# Substitutions in a helical minibinder against YhbY

The target is the RNA-binding protein YhbY from Escherichia coli: MNLSTKQKQHLKGLAHPLKPVVLLGSNGLTEGVLAEIEQALEHHELIKVKIATEDRETKTLIVEAIVRETGACNVQVIGKTLVLYRPTKERKISLPR

The starting design is a minibinder of 63 residues: SSELEREFRRAFRKLLREFREEVEEARRTIKDPEEAERFIERRMKIYAILMNILLERYRRAAQ

In silico complex, binder last:
């Protein structure tokens, strides 16, 4: 999915006060963790995922795998936190034009 | 069940096919051989993650 610059900025603002709802530990991206991410996206559309890896290259691989498997948009990566957005049929979050 | 095994095998072959296609594309489009090798190695690591998730999913469903 592709978001305009304006849409990403809107989502970054909405995401700023959020706490991470999913944490990836030393086992990285597992089926269980992926299922947690799917459930969180379905409930919230916009979430933060904490990727507690010591290796920047591993973080990049995990982010790509998450985006691919969920179909969510990578809104932003700040430090160890990934901001993901995926709209649901209810369109719980309104995006600017 | 045999349907579960067939679905797993189909998904596994699809991932392998996608990986092979990425390797072929990289070799066609990335002119520097060392750069192409680094790119392919990164893609291989991602597919390893995806294949492990697929295996976990199959093992859970087969319980």
């Amino acid at each position: 999915m592709n978001l305009s610059t304006k849409q990403k900025q809107h989502l970054k603002g909405l995401a700023h006060p959020l706490k991470p709802v999913v944490l990836l530990g030393s086992n990285g991206l597992t089926e269980g963790v992926l299922a947690e991410i799917e459930q969180a996206l379905e409930h919230h559309e916009l979430i933060k995922v904490k990727i507690a890896t010591e290796d920047r290259e591993t973080k990049t691989l995990i982010v790509e795998a998450i985006v691919r498997e969920t179909g969510a948009c990578n809104v932003q990566v700040i430090g160890k936190t990934l901001v993901l957005y995926r709209p649901t049929k209810e369109r719980k979050i309104s995006l600017p034009r | 069940s045999s349907e579960l095994e067939r679905e797993f095998r189909r998904a596994f072959r699809k991932l392998l096919r996608e990986f092979r296609e990425e390797v072929e594309e990289a070799r066609r489009t990335i002119k520097d051989p060392e750069e192409a090798e680094r790119f392919i190695e990164r893609r291989m690591k991602i597919y390893a993650i995806l294949m492990n998730i697929l295996l976990e999913r199959y093992r859970r469903a087969a319980q």

The site on YhbY combines nonpolar Leu29, Leu34, Leu61, Ile62 and Ala65 with polar Thr30, basic Arg68, and acidic Glu31, Glu57, Glu64 and Glu69. Leu29 and Thr30 lie in a loop, and the rest in helices. The binder meets this surface mainly through its second helix, while Glu18 on its first helix forms a salt bridge with target Arg68.

All structures and binding effects here are model predictions, not experimental findings. Each trial is made from the best design so far, called the parent, and compared with it.

## Trial 1: Arg43 to Lys, Ile46 to His, Ile53 to Asn

Relative to the parent, these substitutions are predicted to disfavor complex formation. On the parent's second helix, Arg43 pairs with target Glu64, Ile46 rests against target Leu61 and Glu64, and Ile53 covers target Leu29, Glu31 and Leu34. The variant cannot be placed reliably on YhbY. Making both isoleucines polar may cost hydrophobic contact, though no substitution is isolated. The parent stays.

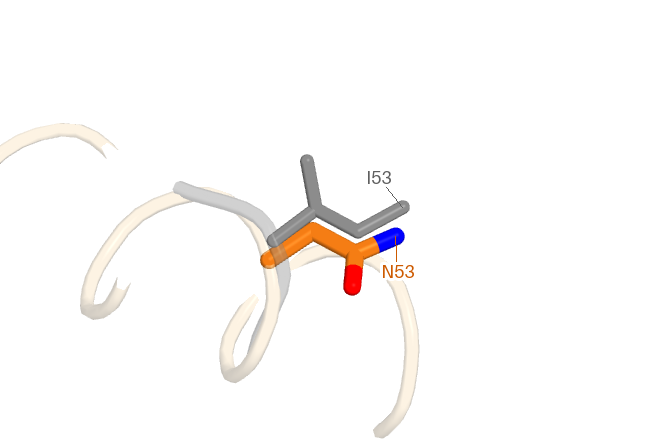
Binder Ile53 to Asn with the parent superposed, old side chain gray and new orange; target residues, otherwise blue, are too distant to draw. Dashes in these pictures mark polar contacts in a single prediction; the text goes by what most predictions agree on, which may be fewer bonds.

## Trial 2: Glu7 to Arg, Leu16 to Met, Arg42 to Thr

This set yields a binder predicted to be about equivalent to the parent. Binder positions 7 and 16, on the first helix, have no lasting target contact before or after. On the second, Arg42 lies against target Leu61, whereas the shorter Thr only grazes target Glu57 and Leu61. Binder Ile49 and Glu56 gain packing, while Ile53 leaves target Leu34 and Arg60 loses its salt bridge to target Glu31. These shifts may offset one another, and the set is not kept.

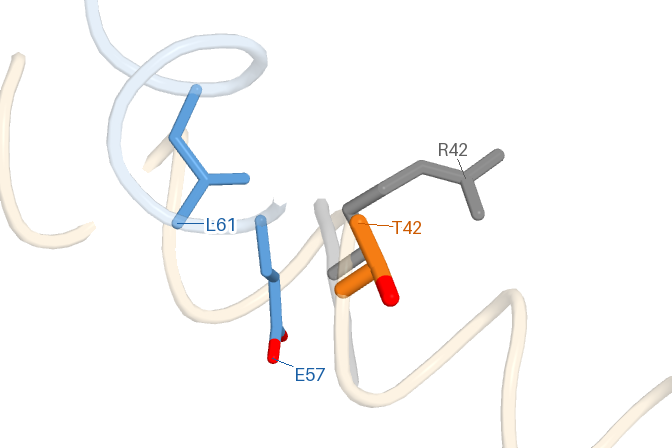
Binder Arg42 to Thr, with target Glu57 and Leu61.

## Trial 3: Ile49 to Tyr, Glu56 to Lys

Ile49 to Tyr with Glu56 to Lys: a worse binder, as modelled. In the parent, Ile49 touches target Leu29, and Glu56 lies against target Glu31 and hydrogen-bonds to its backbone. The variant's position is uncertain. A bulky ring may fit poorly, and Lys cannot accept a hydrogen bond as Glu does, so either could contribute.

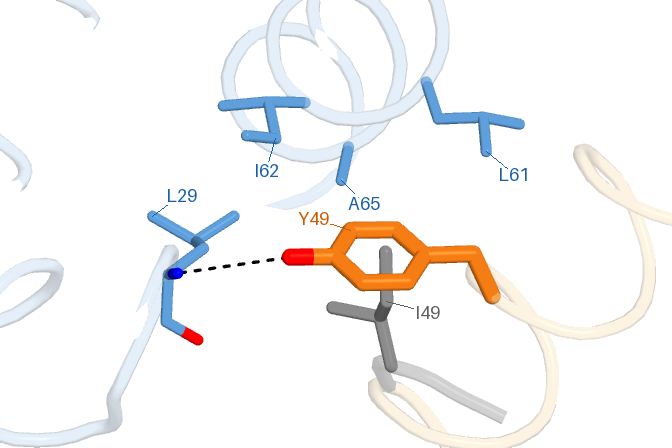
Binder Ile49 to Tyr, with target Leu29, Leu61, Ile62 and Ala65.

## Trial 4: Arg43 to Asn, Tyr47 to Met, Arg57 to Leu

Together these substitutions weaken predicted binding. The parent's Arg43 and Arg57 form salt bridges with target Glu64 and Glu31 respectively, and its Tyr47 hydrogen-bonds to target Arg68. No dependable complex emerges for the variant. Removing positive charge opposite an acidic surface is a plausible cause.

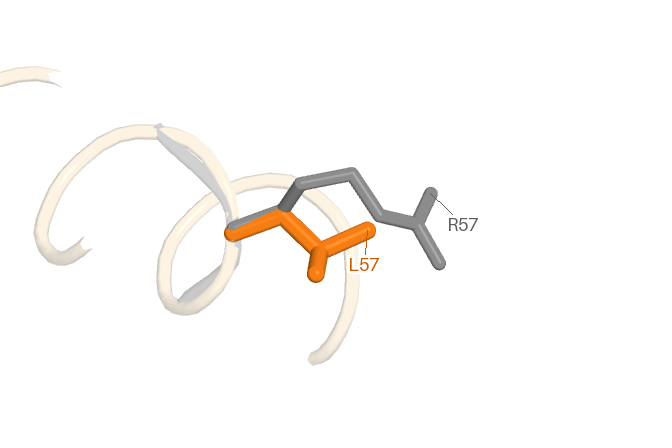
Binder Arg57 to Leu, parent superposed, with no target residue near enough to draw.

## Trial 5: Arg57 to Tyr

Relative to the parent, Arg57 to Tyr seems to disfavor complex formation in the model. The binder's Arg both leans on target Glu31 and pairs with its charge. Tyr offers bulk without charge, and its contacts cannot be assigned with confidence. This single substitution suggests that position 57 needs a flexible, positive side chain.

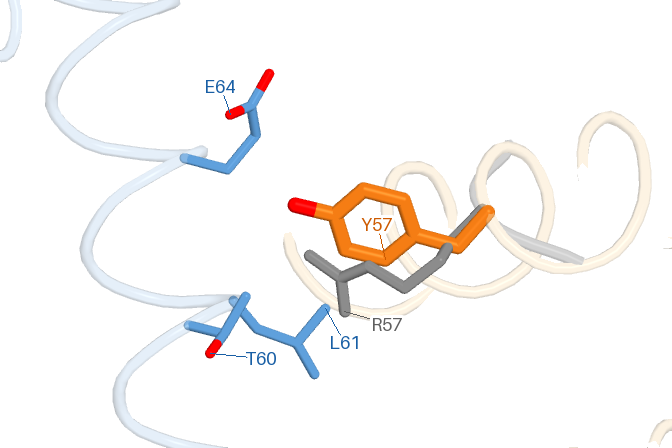
Binder Arg57 to Tyr, parent superposed, with target Thr60, Leu61 and Glu64.

## Trial 6: Leu50 to Asn

Leu50 to Asn yields a binder predicted to be looser. Leu50, midway along the binder's contact face, lies against target Arg68 and Glu69, and the variant finds no well-defined placement. Charged residues have nonpolar stems, which Leu probably covers better than the polar Asn can.

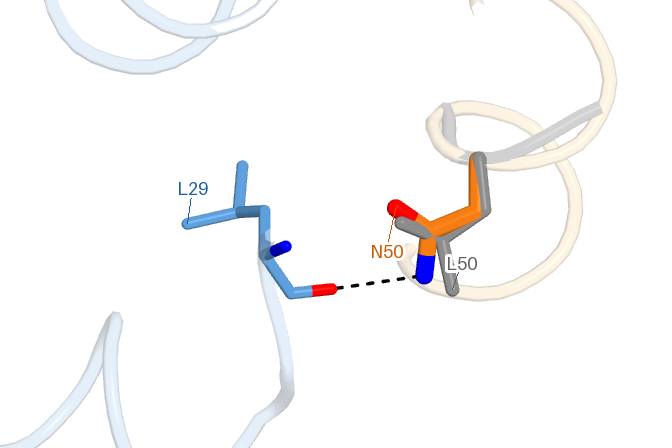
Binder Leu50 to Asn, parent superposed, with target Leu29.

## Trial 7: Arg60 to Thr

Arg60 to Thr: a worse binder by prediction. Arg60, near the end of the binder's second helix, forms a salt bridge with target Glu31; the variant's contacts are unresolved. That bridge also disappears in trial 2 without evident cost, so it does not explain the result alone. Lost positive charge or the lower helix propensity of Thr may matter.

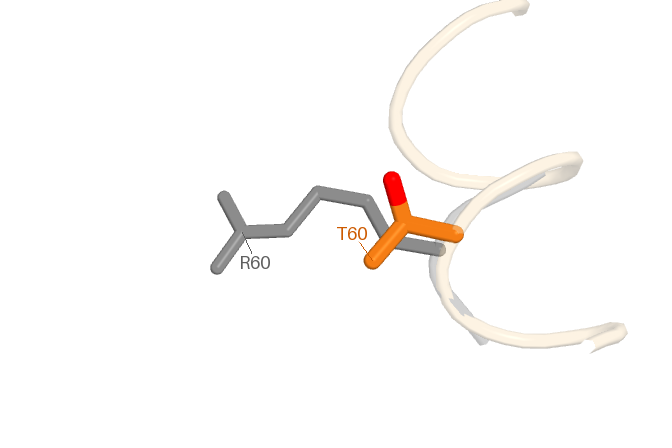
Binder Arg60 to Thr, parent superposed, with no target residue near enough to draw.

## Trial 8: Glu18 to Trp, Leu50 to Asn

This pair weakens computed binding. Trp cannot reproduce the salt bridge from binder Glu18 to target Arg68, and Asn again replaces the Leu covering target Arg68 and Glu69. The resulting arrangement is unreliable. Since Leu50 to Asn is unfavorable alone, the effect of Trp18 remains unknown.

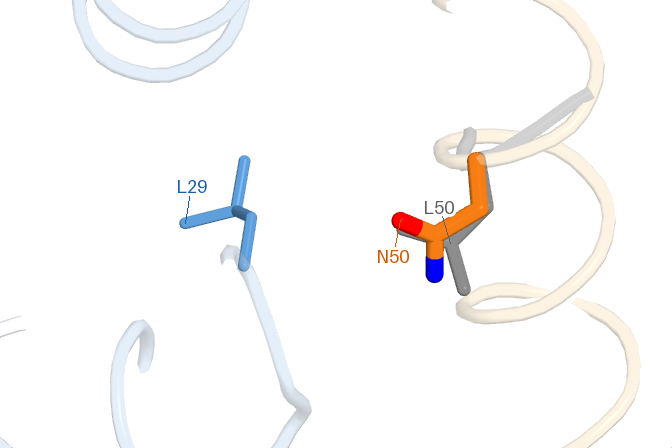
Binder Leu50 to Asn, parent superposed, with target Leu29.

## Trial 9: Tyr47 to Glu, Ile53 to Arg

Relative to the parent, these substitutions are expected to disfavor complex formation. Binder Tyr47 hydrogen-bonds to target Arg68, and binder Ile53 sits against target Leu29, Glu31 and Leu34. The variant has no trustworthy placement. A charge beside those leucines may be costly, but its effect cannot be separated from the loss of Tyr. The starting design remains the parent.

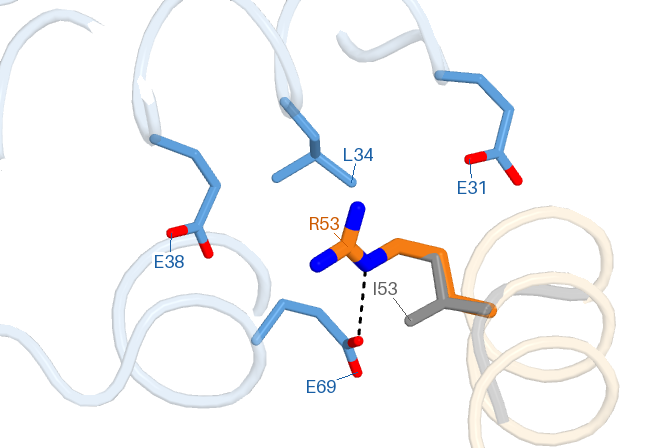
Binder Ile53 to Arg, parent superposed, with target Glu31, Leu34, Glu38 and Glu69.

## Trial 10: Leu16 to Met, Ile53 to Leu, Arg60 to Lys

Applied to the parent, this set yields a slightly tighter predicted binder. Binder Leu53 keeps contact with target Leu29 and exchanges target Glu31 and Leu34 for Thr30 and Glu69, while binder Ile49 gains target Leu61. Binder Lys60 stays positive but only brushes target Glu31 and Gly32, without the former salt bridge. Position 16 stays off the interface.

A differently branched nonpolar residue at 53 may seat the helix better, though the credit cannot be assigned. All three substitutions carry forward.

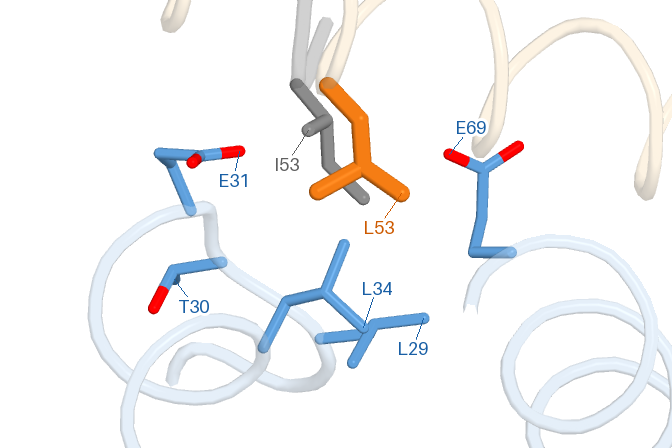
Binder Ile53 to Leu, with target Leu29, Thr30, Glu31, Leu34 and Glu69.

## Trial 11: Leu50 to Lys, Arg57 to His

Leu50 to Lys with Arg57 to His: a far worse binder in the prediction. In this parent, Leu50 covers target Ala65, Arg68 and Glu69, and Arg57 forms salt bridges with target Glu31 and Glu69. The variant has no clear binding position. Lys would bring positive charge near target Arg68, and the shorter, mostly neutral His is unlikely to sustain the bridges.

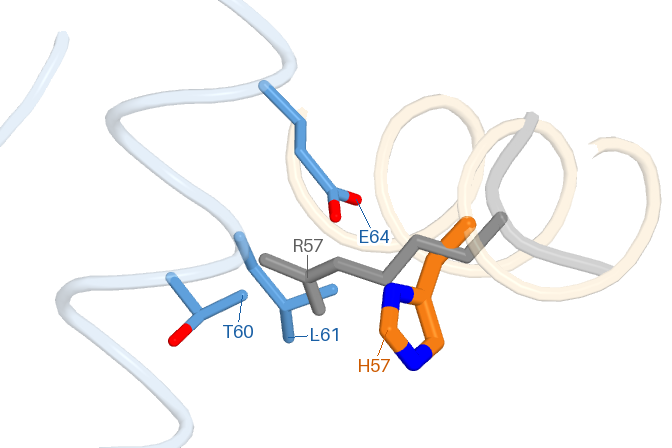
Binder Arg57 to His, parent superposed, with target Thr60, Leu61 and Glu64.

## Trial 12: Arg42 to Lys, Arg57 to Lys

These substitutions leave predicted binding about unchanged. Binder position 42 moves from target Leu61 to a salt bridge with target Glu57. Binder Lys57 still touches target Glu31 but pairs only with Glu69. Among other shifts, binder Lys45 loses its bridge to target Glu57, and binder Tyr47 its hydrogen bond to target Arg68. Retained charge may explain why Lys is tolerated at binder position 57 when Tyr is not. The parent stays.

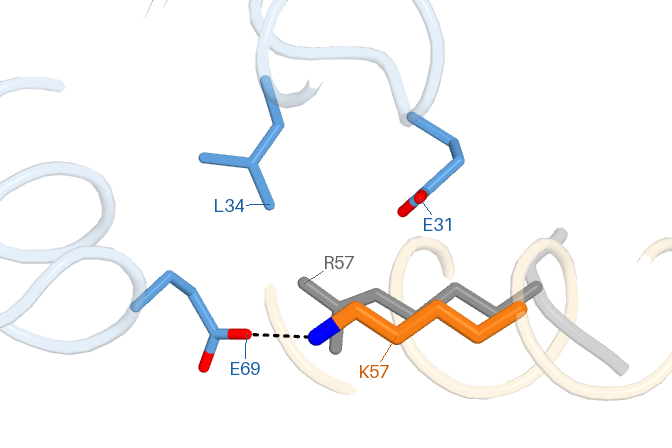
Binder Arg57 to Lys, with target Glu31, Leu34 and Glu69.

## Trial 13: Ile46 to Tyr

Relative to the parent, Ile46 to Tyr is predicted to favor complex formation strongly. On the binder's second helix, Ile46 meets target Leu61 and Glu64, whereas Tyr lies against target Glu64 and Ala65. The small Ala side chain may leave room for a flat ring to settle onto the target helix.

No hydrogen bond appears for the new hydroxyl, so shape is the likelier explanation. Binder Tyr47 loses its hydrogen bond to target Arg68, suggesting that this bond is dispensable. Tyr46 carries forward.

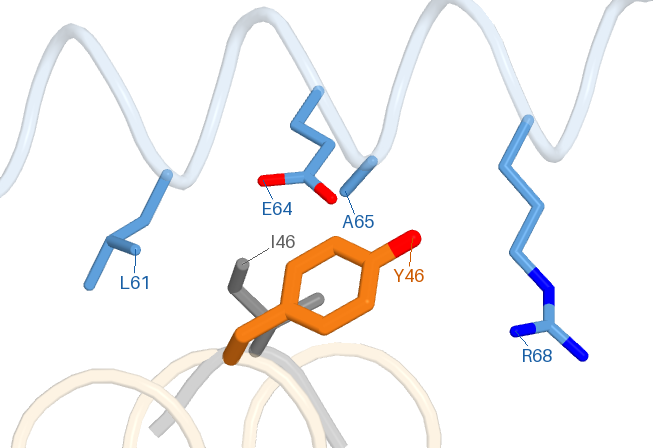
Binder Ile46 to Tyr, with target Leu61, Glu64, Ala65 and Arg68.

## Trial 14: Leu54 to Arg, Arg59 to Leu

This pair yields a slightly tighter binder in the model. Neither second-helix position has a steady target contact in the parent, and Leu59 still has none. Binder Arg54 now forms a salt bridge with target Glu69 but also approaches the positive target Arg68. Attraction partly offset by repulsion could explain the small gain, although Arg54 is not tested alone. Both substitutions carry forward.

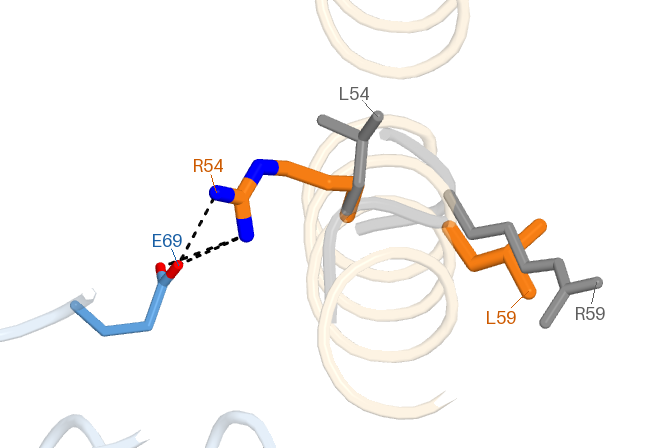
Binder Leu54 to Arg and Arg59 to Leu, with target Glu69.

## Trial 15: Ala48 to Met, Glu56 to Gln

Ala48 to Met with Glu56 to Gln: essentially no change in predicted binding. Binder position 48 stays clear of YhbY. Gln56, like Glu, lies against target Thr30 and Glu31 and hydrogen-bonds to the latter's backbone, so this contact apparently needs no negative charge. Neither substitution is kept.

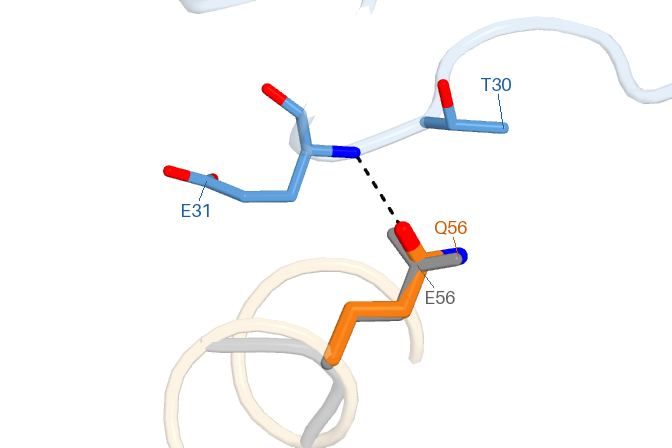
Binder Glu56 to Gln, with target Thr30 and Glu31.

## Trial 16: Phe39 to Lys

Phe39 to Lys leaves modelled binding about the same. Neither side chain at this second-helix position engages the target steadily, which probably explains the tolerance. Binder Lys45 loses its salt bridge to target Glu57 with little apparent effect. The parent stays.

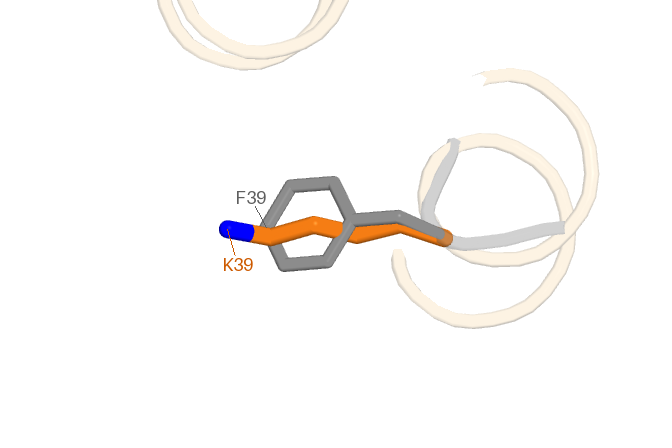
Binder Phe39 to Lys, with no target residue near enough to draw.

## Trial 17: Arg42 to Ile

Relative to the parent, Arg42 to Ile seems to leave predicted complex formation unaffected. The parent's Arg touches target Glu57, and Ile reaches target Leu61 as well. Meanwhile binder Lys45 leaves target Leu61, and binder Arg57 loses packing with target Glu31 and its bridge to target Glu69. The added nonpolar contact may balance those losses. Arg42 is retained.

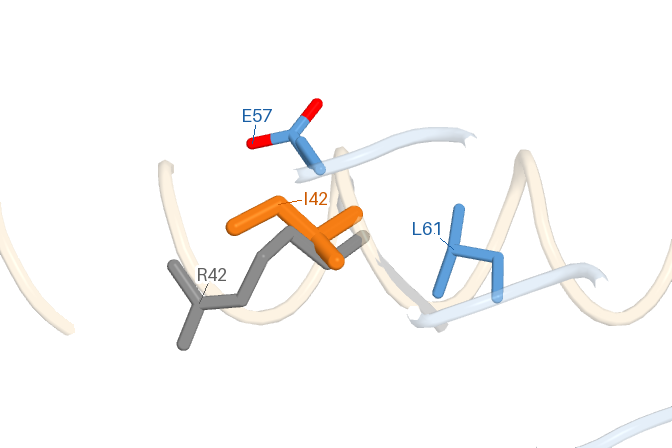
Binder Arg42 to Ile, with target Glu57 and Leu61.

## Trial 18: Arg42 to Asn, Tyr46 to Trp

This pair greatly weakens predicted binding. Binder Asn42 replaces packing against target Glu57 with a hydrogen bond. Trp46 keeps the Tyr contacts with target Glu64 and Ala65 and extends to Leu61 and Arg68. However, binder Ile49 leaves target Leu29, and binder Arg57 loses its bridge to target Glu69.

Because position 42 tolerates Thr, Lys and Ile, the larger ring is the likelier cause, perhaps by displacing the helix. A contribution from Asn is not excluded. The parent stays.

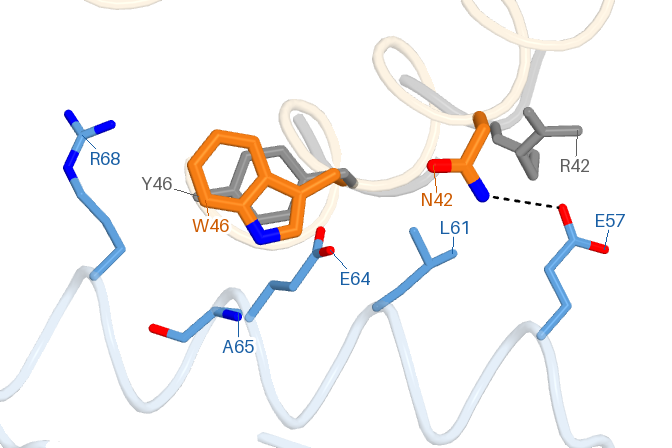
Binder Tyr46 to Trp and Arg42 to Asn, with target Glu57, Leu61, Glu64, Ala65 and Arg68.

## Trial 19: Ile49 to Tyr

Ile49 to Tyr yields a binder predicted to be far looser. The binder's Ile spans target Leu29 and Leu61. Tyr contacts target Leu29, Ile62 and Ala65 and hydrogen-bonds to the Leu29 backbone, but binder Arg42, Lys45 and Leu50 lose packing with target Glu57, Leu61 and Glu69 respectively. The ring may act as a wedge, making its own contacts at its neighbors' expense. Ile49 is retained.

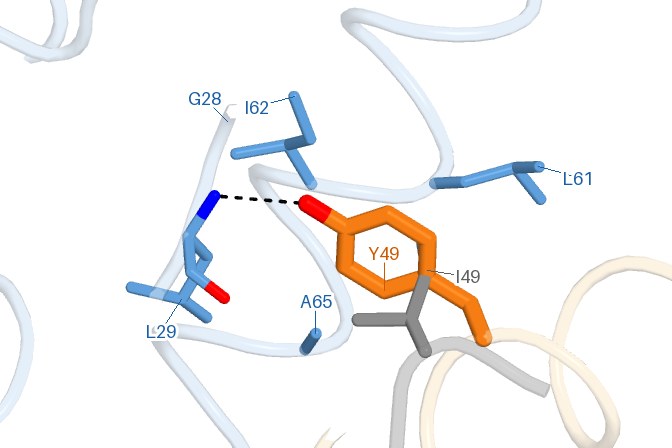
Binder Ile49 to Tyr, with target Gly28, Leu29, Leu61, Ile62 and Ala65.

## The resulting design

The best design overall comes from trial 14: SSELEREFRRAFRKLMREFREEVEEARRTIKDPEEAERFIERRMKYYAILMNLRLERYLKAAQ

It carries Leu16 to Met, Ile46 to Tyr, Ile53 to Leu, Leu54 to Arg, Arg59 to Leu and Arg60 to Lys. It is predicted to bind far better than the starting design, and its interface is modelled with confidence.

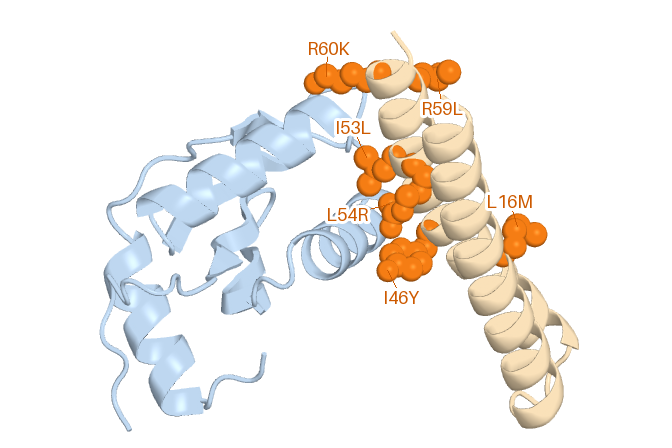
The final complex, with YhbY pale blue, the binder pale orange, and side chains that differ from the start as orange spheres.

## What YhbY wants from a binder

The predictions favor a helix whose positions 46, 49, 50 and 53 form a largely nonpolar face over target Leu29, Leu61, Ala65 and the neighboring charged side chains. Tyr at binder position 46 gives the clearest gain, alongside Ile at 49, Leu at 50, and Leu or Ile at 53.

Around that face, they favor Arg or Lys at binder position 57, opposite target Glu31 and Glu69, and possibly Arg at 54 and a positive residue at 60. Binder position 56 can offer Glu or Gln to the backbone of target Glu31. Binder Glu18 and Arg43 keep salt bridges to target Arg68 and Glu64, though neither is tested alone, while binder positions 39 and 42 tolerate varied chemistry.

The predictions argue against Asn at binder position 50, Tyr at 49 or 57, and Thr at 60. Combined substitutions also cast doubt on polar residues at 53, Lys at 50, and His or Trp at 46. Added bulk appears to help only when the rest of the helix can stay seated on the target.